Client: This site mixes hydrophobic side chains with arginines and acidic residues, mostly on helices. How does a binder cover the greasy parts while satisfying the charges beside them? The target is an HTH cro/C1-type domain-containing protein from Herpetosiphon, possibly just one domain of it, and the binder is a nanobody.

Target sequence: MSKRIFRNNLDEIMWRRKIQVTDLSKLTNISQSRISAIKNNPYINLTSDTIARFCEALGISLADFGDLVEIEENPESKIELAHLTAA

Starting nanobody: QVQLQESGGGLVQPGGSLRLSCAASGFTFSTKSMRWYRQAPGEEREFVAFIGWSGDLINYADSVKGRFTISRDNGKNTLYLQMNSLKPEDTAVYFCVAILNLYSDSWGQGTQVTVSS

A model of the two together, with the target as the first chain:
Amino acid sequence: MSKRIFRNNLDEIMWRRKIQVTDLSKLTNISQSRISAIKNNPYINLTSDTIARFCEALGISLADFGDLVEIEENPESKIELAHLTAA
Amino acid sequence: QVQLQESGGGLVQPGGSLRLSCAASGFTFSTKSMRWYRQAPGEEREFVAFIGWSGDLINYADSVKGRFTISRDNGKNTLYLQMNSLKPEDTAVYFCVAILNLYSDSWGQGTQVTVSS
Repeated sequence: MSKRIFRNNLDEIMWRRKIQVTDLSKLTNISQSRISAIKNNPYINLTSDTIARFCEALGISLADFGDLVEIEENPESKIELAHLTAA
Repeated sequence: QVQLQESGGGLVQPGGSLRLSCAASGFTFSTKSMRWYRQAPGEEREFVAFIGWSGDLINYADSVKGRFTISRDNGKNTLYLQMNSLKPEDTAVYFCVAILNLYSDSWGQGTQVTVSS
């Protein structure tokens, strides 16, 4: 059985925008450690407020910020399968 | 055609004030986040200030905090930068920047600010 989960694109967006963790932290008032955690774990839990701050700070749409990806509901391979099938 | 036109630059003595304006056209101004950047001769472009499309998300470079105020008037499609307590190190060309989407920014041509006795 499969389901869809949200995968954020923050790492790619920061690379494309040439924006550093320190810069984004100042723009969003989100800590550098929290931003690093988010960009290094695309499946991390995010609040609606956090998502909105990123979109406004980066000047992007919600559709730019992330995608729904399909994964199998198997705890052992959940994220690995999502990466393999996300294309 | 996206256009950004800065105005309000000039020569001012240290401690003086200037108000920069940026008239925007060719896009829906009220839906775009905006920035001011500046560039001194021989230097890289430096972030100055940011204002989100909501007007609630505002941030400044440390070097200008407390002296500069960014604002926007969505009814007039205009971005502003109020610059107070100007210093010689604020001398630069100031650029209005619209963040259009993930792949694209639009930059104005810039307005010169010179702070000198």

Consultant: We can examine that replacement by replacement, comparing each variant with the reference, the best design so far. All structures and binding changes here are computed, with nothing measured at the bench. Numbering is sequential along each chain and follows no antibody scheme.

Client: The binder's Asp56, in CDR2, has no steady target contact. Any binding benefit from D56V?

Consultant: Yes, a predicted benefit, and this becomes the reference. Valine makes no steady contact either, but the binder's neighboring Leu57 now packs against the target's Arg53. Removing a charge may let the loop settle differently.

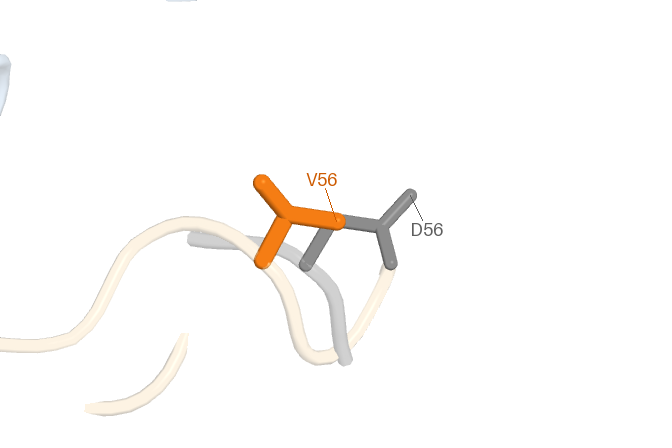
D56V, with no target residue near enough to draw; close-ups show old side chains in gray, new ones in orange and target residues in blue. These views use one predicted model apiece and draw its polar contacts as dashes; some don't hold up in repeat predictions, and the text doesn't count them.

Client: That Leu57 lies against the target's Arg53, Glu56 and Ala57. After L57M, does the nanobody bind more or less avidly?

Consultant: More avidly, the model suggests, so we keep it. Methionine retains those partners and adds the target's Leu27 and Thr28. Its longer, flexible chain probably reaches hydrophobic surface that branched leucine cannot.

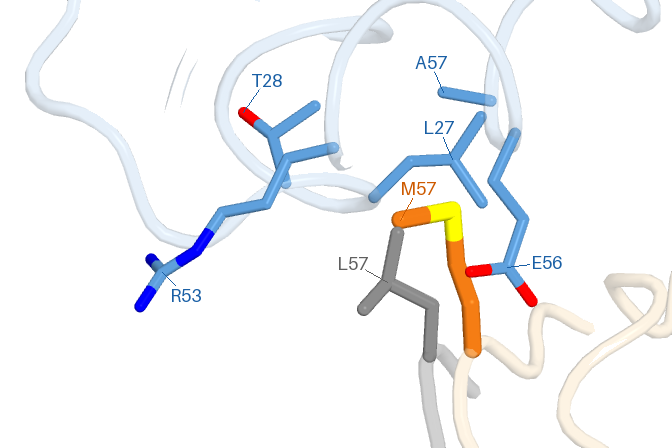
L57M with the target's Leu27, Thr28, Arg53, Glu56 and Ala57.

Client: Gly52 in CDR2 grazes the target's Glu56, and Ser104 in CDR3 grazes its Arg17. Does the G52N+S104G variant bind less well than the reference?

Consultant: Yes, far less well in the prediction, which finds no convincing docked arrangement. Asparagine might crowd a spot suited to glycine, or the new glycine might loosen CDR3. The pair doesn't let us separate them.

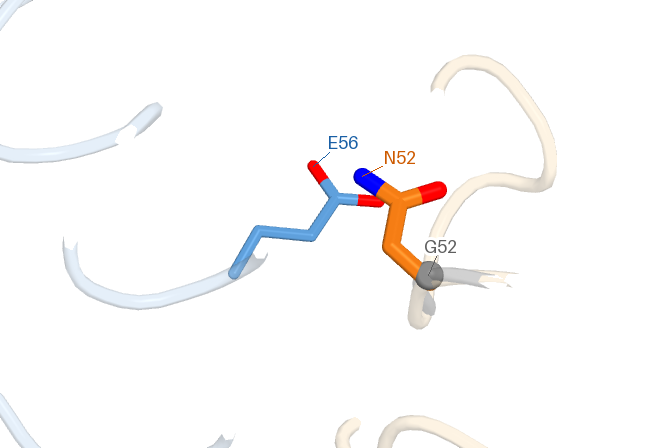
G52N near the target's Glu56, laid onto the earlier design's pose.

Client: Asn101 in CDR3 makes a backbone hydrogen bond to the target's Arg17. Does N101D compromise recognition?

Consultant: No, predicted recognition is about the same, and the reference stays. Aspartate loses that bond and only brushes the target's Arg17, Gly59 and Asp64, so the bond seems dispensable.

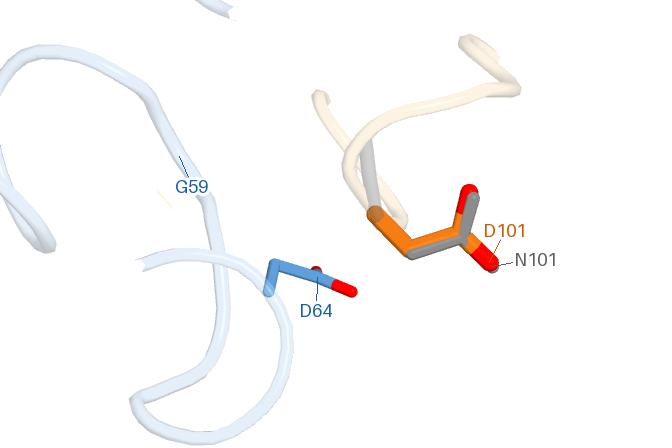
N101D with the target's Gly59 and Asp64.

Client: Asp105, also in CDR3, forms a salt bridge with the target's Arg17. Any benefit from D105N?

Consultant: None, it's a predicted liability. Asparagine has no steady contact. The binder's Leu102 gains a backbone hydrogen bond to the target's Asp64, while its Trp53 loses contact with the target's Gly59. Since asparagine is close to aspartate in shape, the charge is probably what counts.

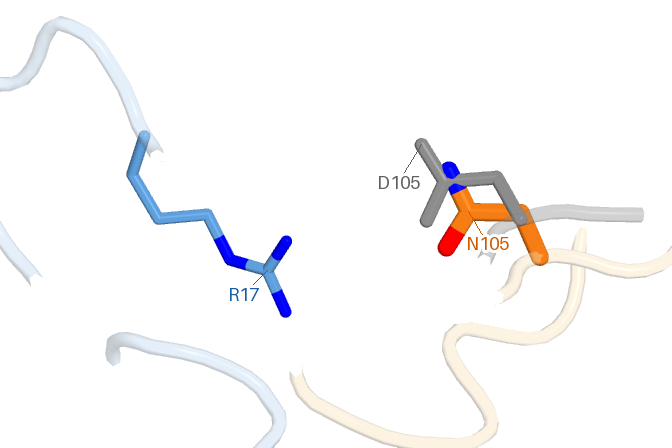
D105N with the target's Arg17.

Client: The binder's Met57 spans the target's Leu27, Thr28, Arg53, Glu56 and Ala57. Is binding more or less avid after M57A?

Consultant: Much less avid, by prediction, and the model can't place the nanobody reliably. A methyl group presumably leaves that patch uncovered. Alanine, leucine and methionine together suggest that hydrophobic reach pays here.

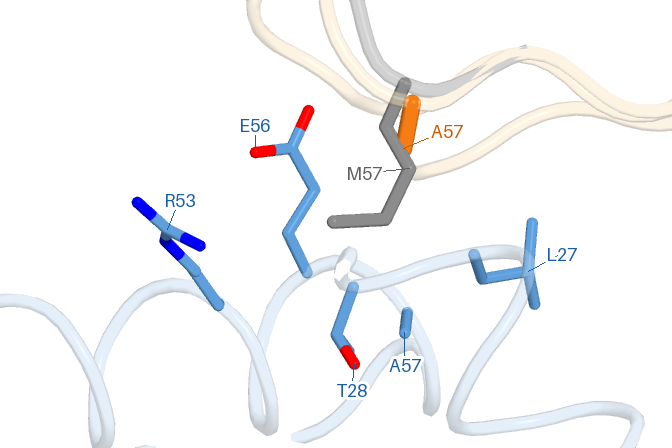
M57A laid onto the earlier design's pose, with the target's Leu27, Thr28, Arg53, Glu56 and Ala57.

Client: In CDR2, Phe50 rests on the target's Leu27 and Ala57, and Asn59 on its Lys26 and Leu27. Does F50N+N59E bind less well than the reference?

Consultant: Yes, the predicted loss is large, with no dependable binding mode. Stripping an aromatic ring from a hydrophobic patch is a plausible cause, but the glutamate could contribute too, even with a lysine nearby.

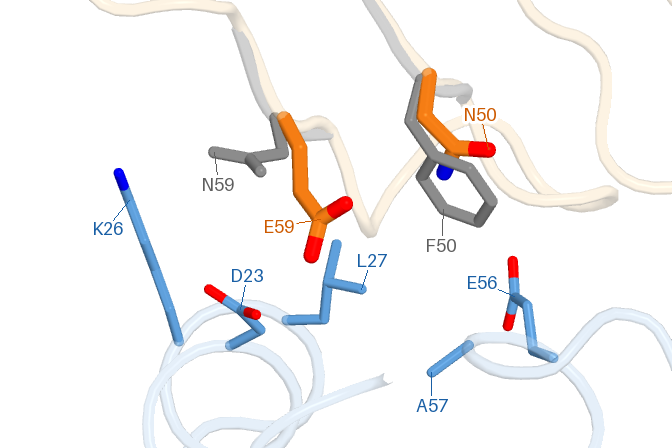
F50N+N59E laid onto the earlier design's pose, with the target's Asp23, Lys26, Leu27, Glu56 and Ala57.

Client: Back to the binder's Asn101 and its backbone bond to the target's Arg17. Does N101V compromise recognition?

Consultant: Yes, severely in the model, which settles on no clear complex. Aspartate lost that bond harmlessly, so the bond is an unlikely explanation. Asparagine and aspartate both tolerate turn geometries that beta-branched valine resists, so I suspect loop shape.

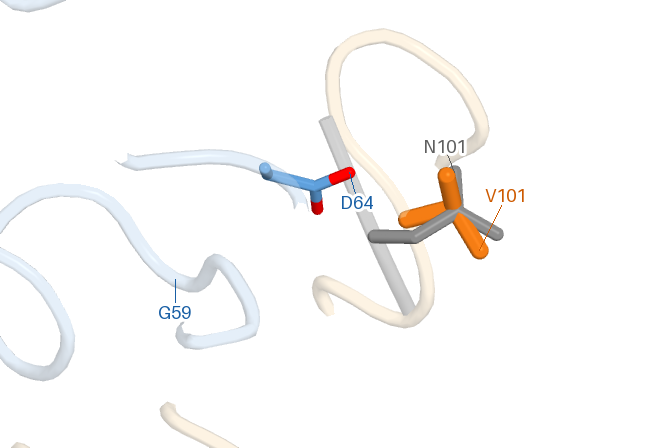
N101V laid onto the earlier design's pose, with the target's Gly59 and Asp64.

Client: Trp53 in CDR2 covers the target's Cys55, Glu56 and Gly59, with a backbone hydrogen bond to Glu56. Leu102 in CDR3 sits against its Ile13, Arg16, Ile60 and Asp64, with a backbone bond to Arg17. Any benefit from W53S+L102E?

Consultant: None, it's a major predicted liability, and no credible pose emerges. Serine gives up a broad ring, and glutamate brings charge to two isoleucines and an aspartate. Either could be enough.

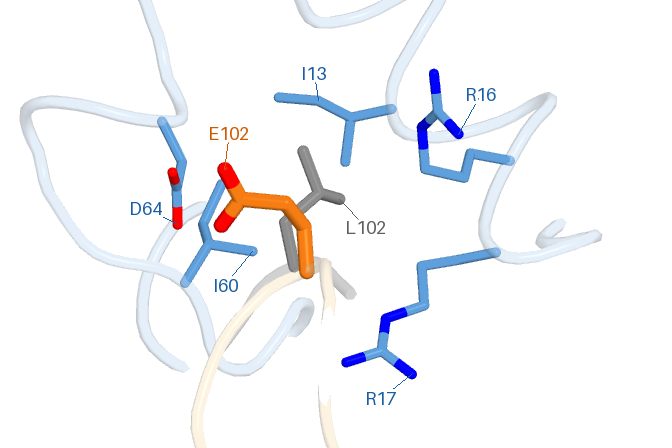
L102E laid onto the earlier design's pose, with the target's Ile13, Arg16, Arg17, Ile60 and Asp64.

Client: The binder's Ser104 only skims the target's Arg17. More or less avid after S104E?

Consultant: More avid, it seems from the model, and this is the new reference. Glutamate also only skims Arg17, so the contacts don't explain the gain. Longer-range attraction to the target's arginines is one possibility.

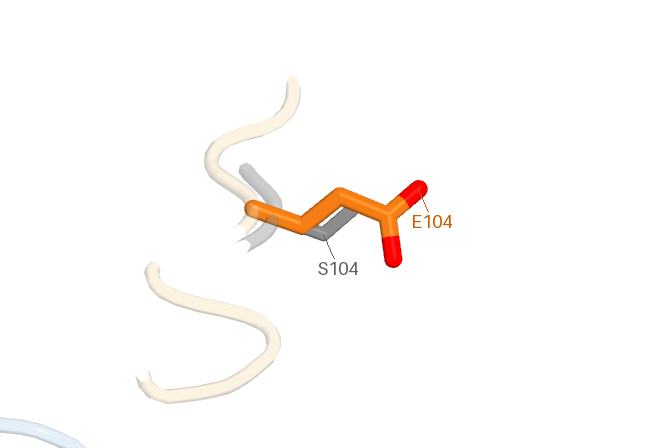
S104E, with no target residue close enough to be drawn.

Client: The binder's Leu102 still meets the target's Ile13, Arg16, Ile60 and Asp64, and bonds to Arg17 through its backbone. Does the L102F variant bind less well?

Consultant: Yes, it's predicted to bind far less well. Phenylalanine keeps Ile13, Arg16 and Asp64 and adds the target's Glu12, but loses Ile60, and its backbone bond switches from Arg17 to Asp64. The ring probably fits poorly where leucine sat, displacing the loop.

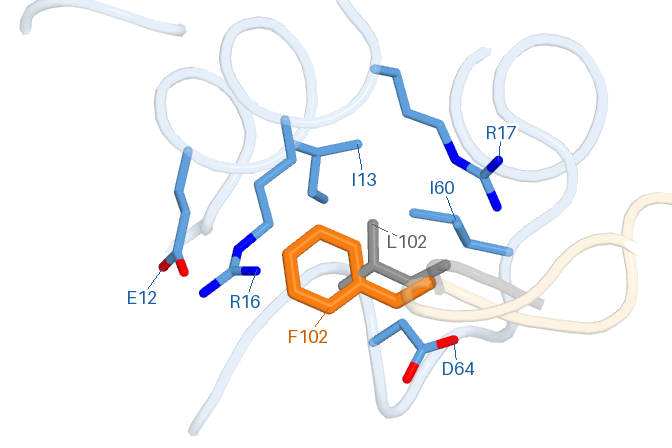
L102F with the target's Glu12, Ile13, Arg16, Arg17, Ile60 and Asp64.

Client: Ile99 in CDR3 leans on the target's Gly59. Does I99V compromise recognition?

Consultant: Yes, predicted recognition suffers. Valine still touches Gly59, so the contacts show no obvious cause. Being a carbon shorter, it may fill the space less well.

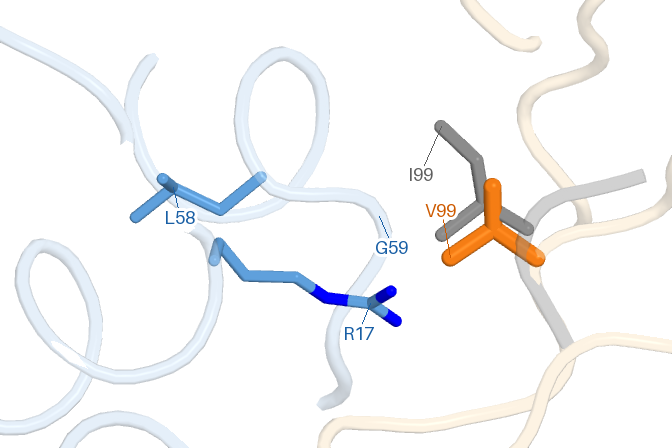
I99V with the target's Arg17, Leu58 and Gly59.

Client: Tyr103 in CDR3 lies along the target's Arg16. Any benefit from Y103K?

Consultant: None, the model treats it as a liability. Lysine puts a positive charge close to Arg16, and the binder's Leu102 loses its backbone bond to the target's Arg17. Repulsion has probably replaced a favorable contact between ring and arginine.

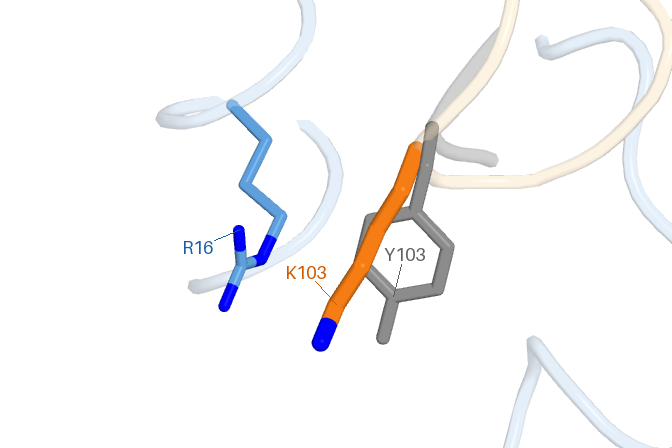
Y103K with the target's Arg16.

Client: Ser33 in CDR1 hydrogen-bonds to the backbone of the target's Glu56, and the binder's Ile99 touches the target's Gly59. After S33V+I99Q, is binding more or less avid?

Consultant: Much more avid, as computed, and both replacements enter the reference. Valine trades the hydrogen bond for packing on Glu56 and Gly59. Glutamine packs against the target's Arg17 and Gly59, and hydrogen-bonds to Arg17 and the backbone of Leu58 and Gly59. The binder's Leu102 gains packing on Arg17, while its Asn101 loses the bond there. Glutamine's amide may satisfy polar groups that isoleucine could not, though neither replacement can be credited alone.

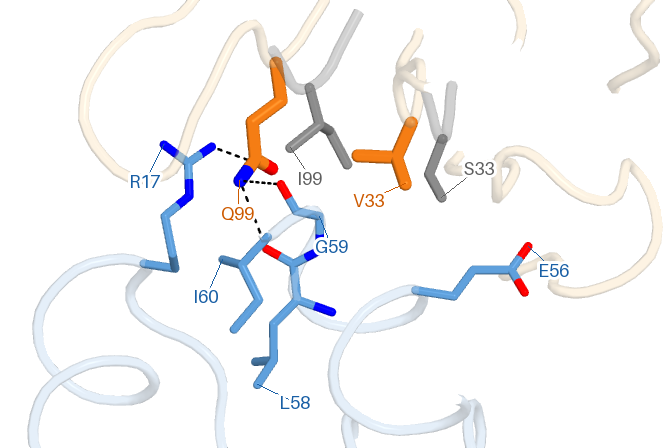
S33V+I99Q with the target's Arg17, Glu56, Leu58, Gly59 and Ile60.

Client: The binder's Phe50 contacts the target's Leu27 and Ala57, and its Tyr103 contacts Arg16. Does F50Y+Y103F bind less well than the reference?

Consultant: Yes, less well by prediction. Both rings keep their partners, and Tyr50 even adds hydrogen bonds to the backbone of the target's Glu56 and Ala57, so the contacts don't account for it. Burying one hydroxyl or removing the other might carry a cost.

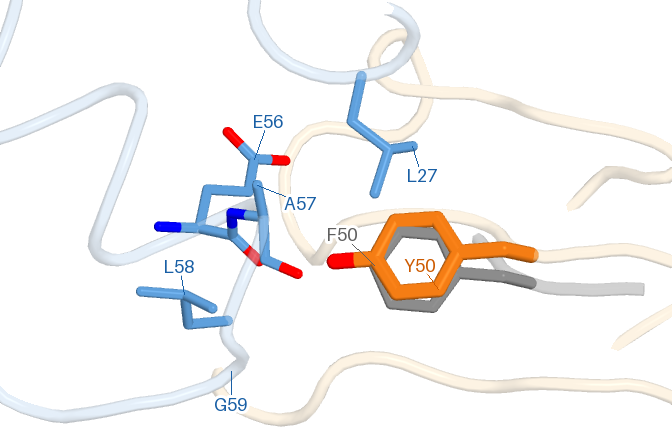
F50Y with the target's Leu27, Glu56, Ala57, Leu58 and Gly59.

Client: The binder's Trp53 covers the target's Cys55, Glu56 and Gly59, with its backbone bonded to Glu56. Does W53N compromise recognition?

Consultant: Yes, predicted recognition falls sharply, leaving no trustworthy pose. Tryptophan's broad face seems hard to replace with a small polar group, which also fits the variant carrying serine here.

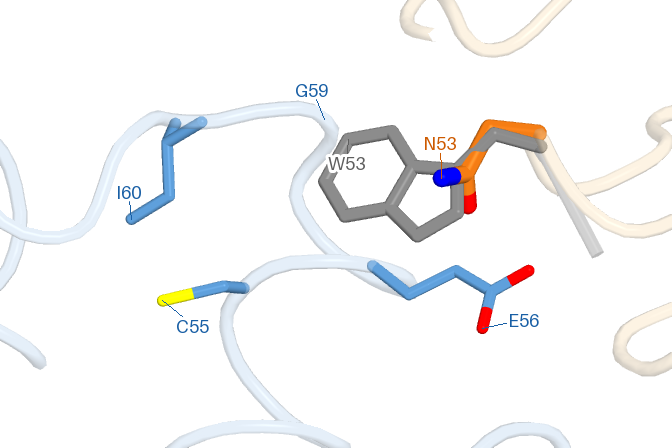
W53N laid onto the earlier design's pose, with the target's Cys55, Glu56, Gly59 and Ile60.

Client: Which design comes out best overall?

Consultant: The one carrying S33V+D56V+L57M+I99Q+S104E. It is predicted to bind far better than the starting nanobody, with a confidently modelled interface.

Its sequence: QVQLQESGGGLVQPGGSLRLSCAASGFTFSTKVMRWYRQAPGEEREFVAFIGWSGVMINYADSVKGRFTISRDNGKNTLYLQMNSLKPEDTAVYFCVAQLNLYEDSWGQGTQVTVSS

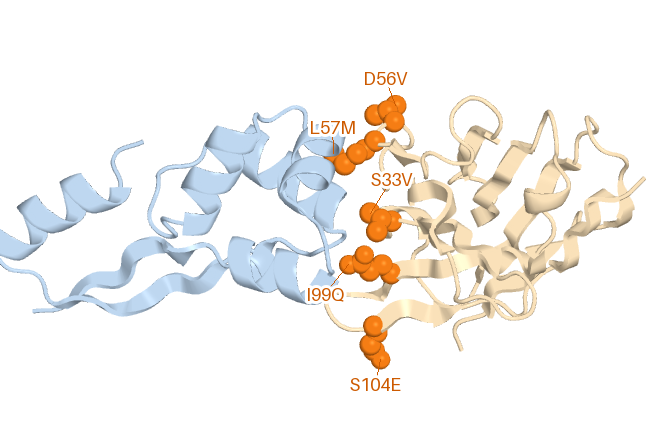
The final complex, with the target pale blue, the binder pale orange and side chains that differ from the start as orange spheres.

Client: So what does this target want from a binder?

Consultant: The predictions favor hydrophobic cover from Leu27 across to Cys55, Glu56, Ala57 and Gly59 of the target. The binder supplies it with a broad ring at Trp53, a long flexible chain at Met57 and, less clearly isolated, Phe50. Leucine at binder position 102 suits the target's Ile13 and Ile60.

Around the target's Arg16 and Arg17, they favor the binder's Tyr103 ring, the Asp105 salt bridge and an acidic Glu104. Gln99 and Val33 are favored as a pair, Val56 appears to help indirectly, and position 101 accepts asparagine or aspartate.

On the binder, they argue against shrinking positions 53 or 57, valine at 99 or 101, phenylalanine at 102, lysine at 103 and neutralizing 105. Extra hydrogen bonds alone are no assurance of better predicted binding.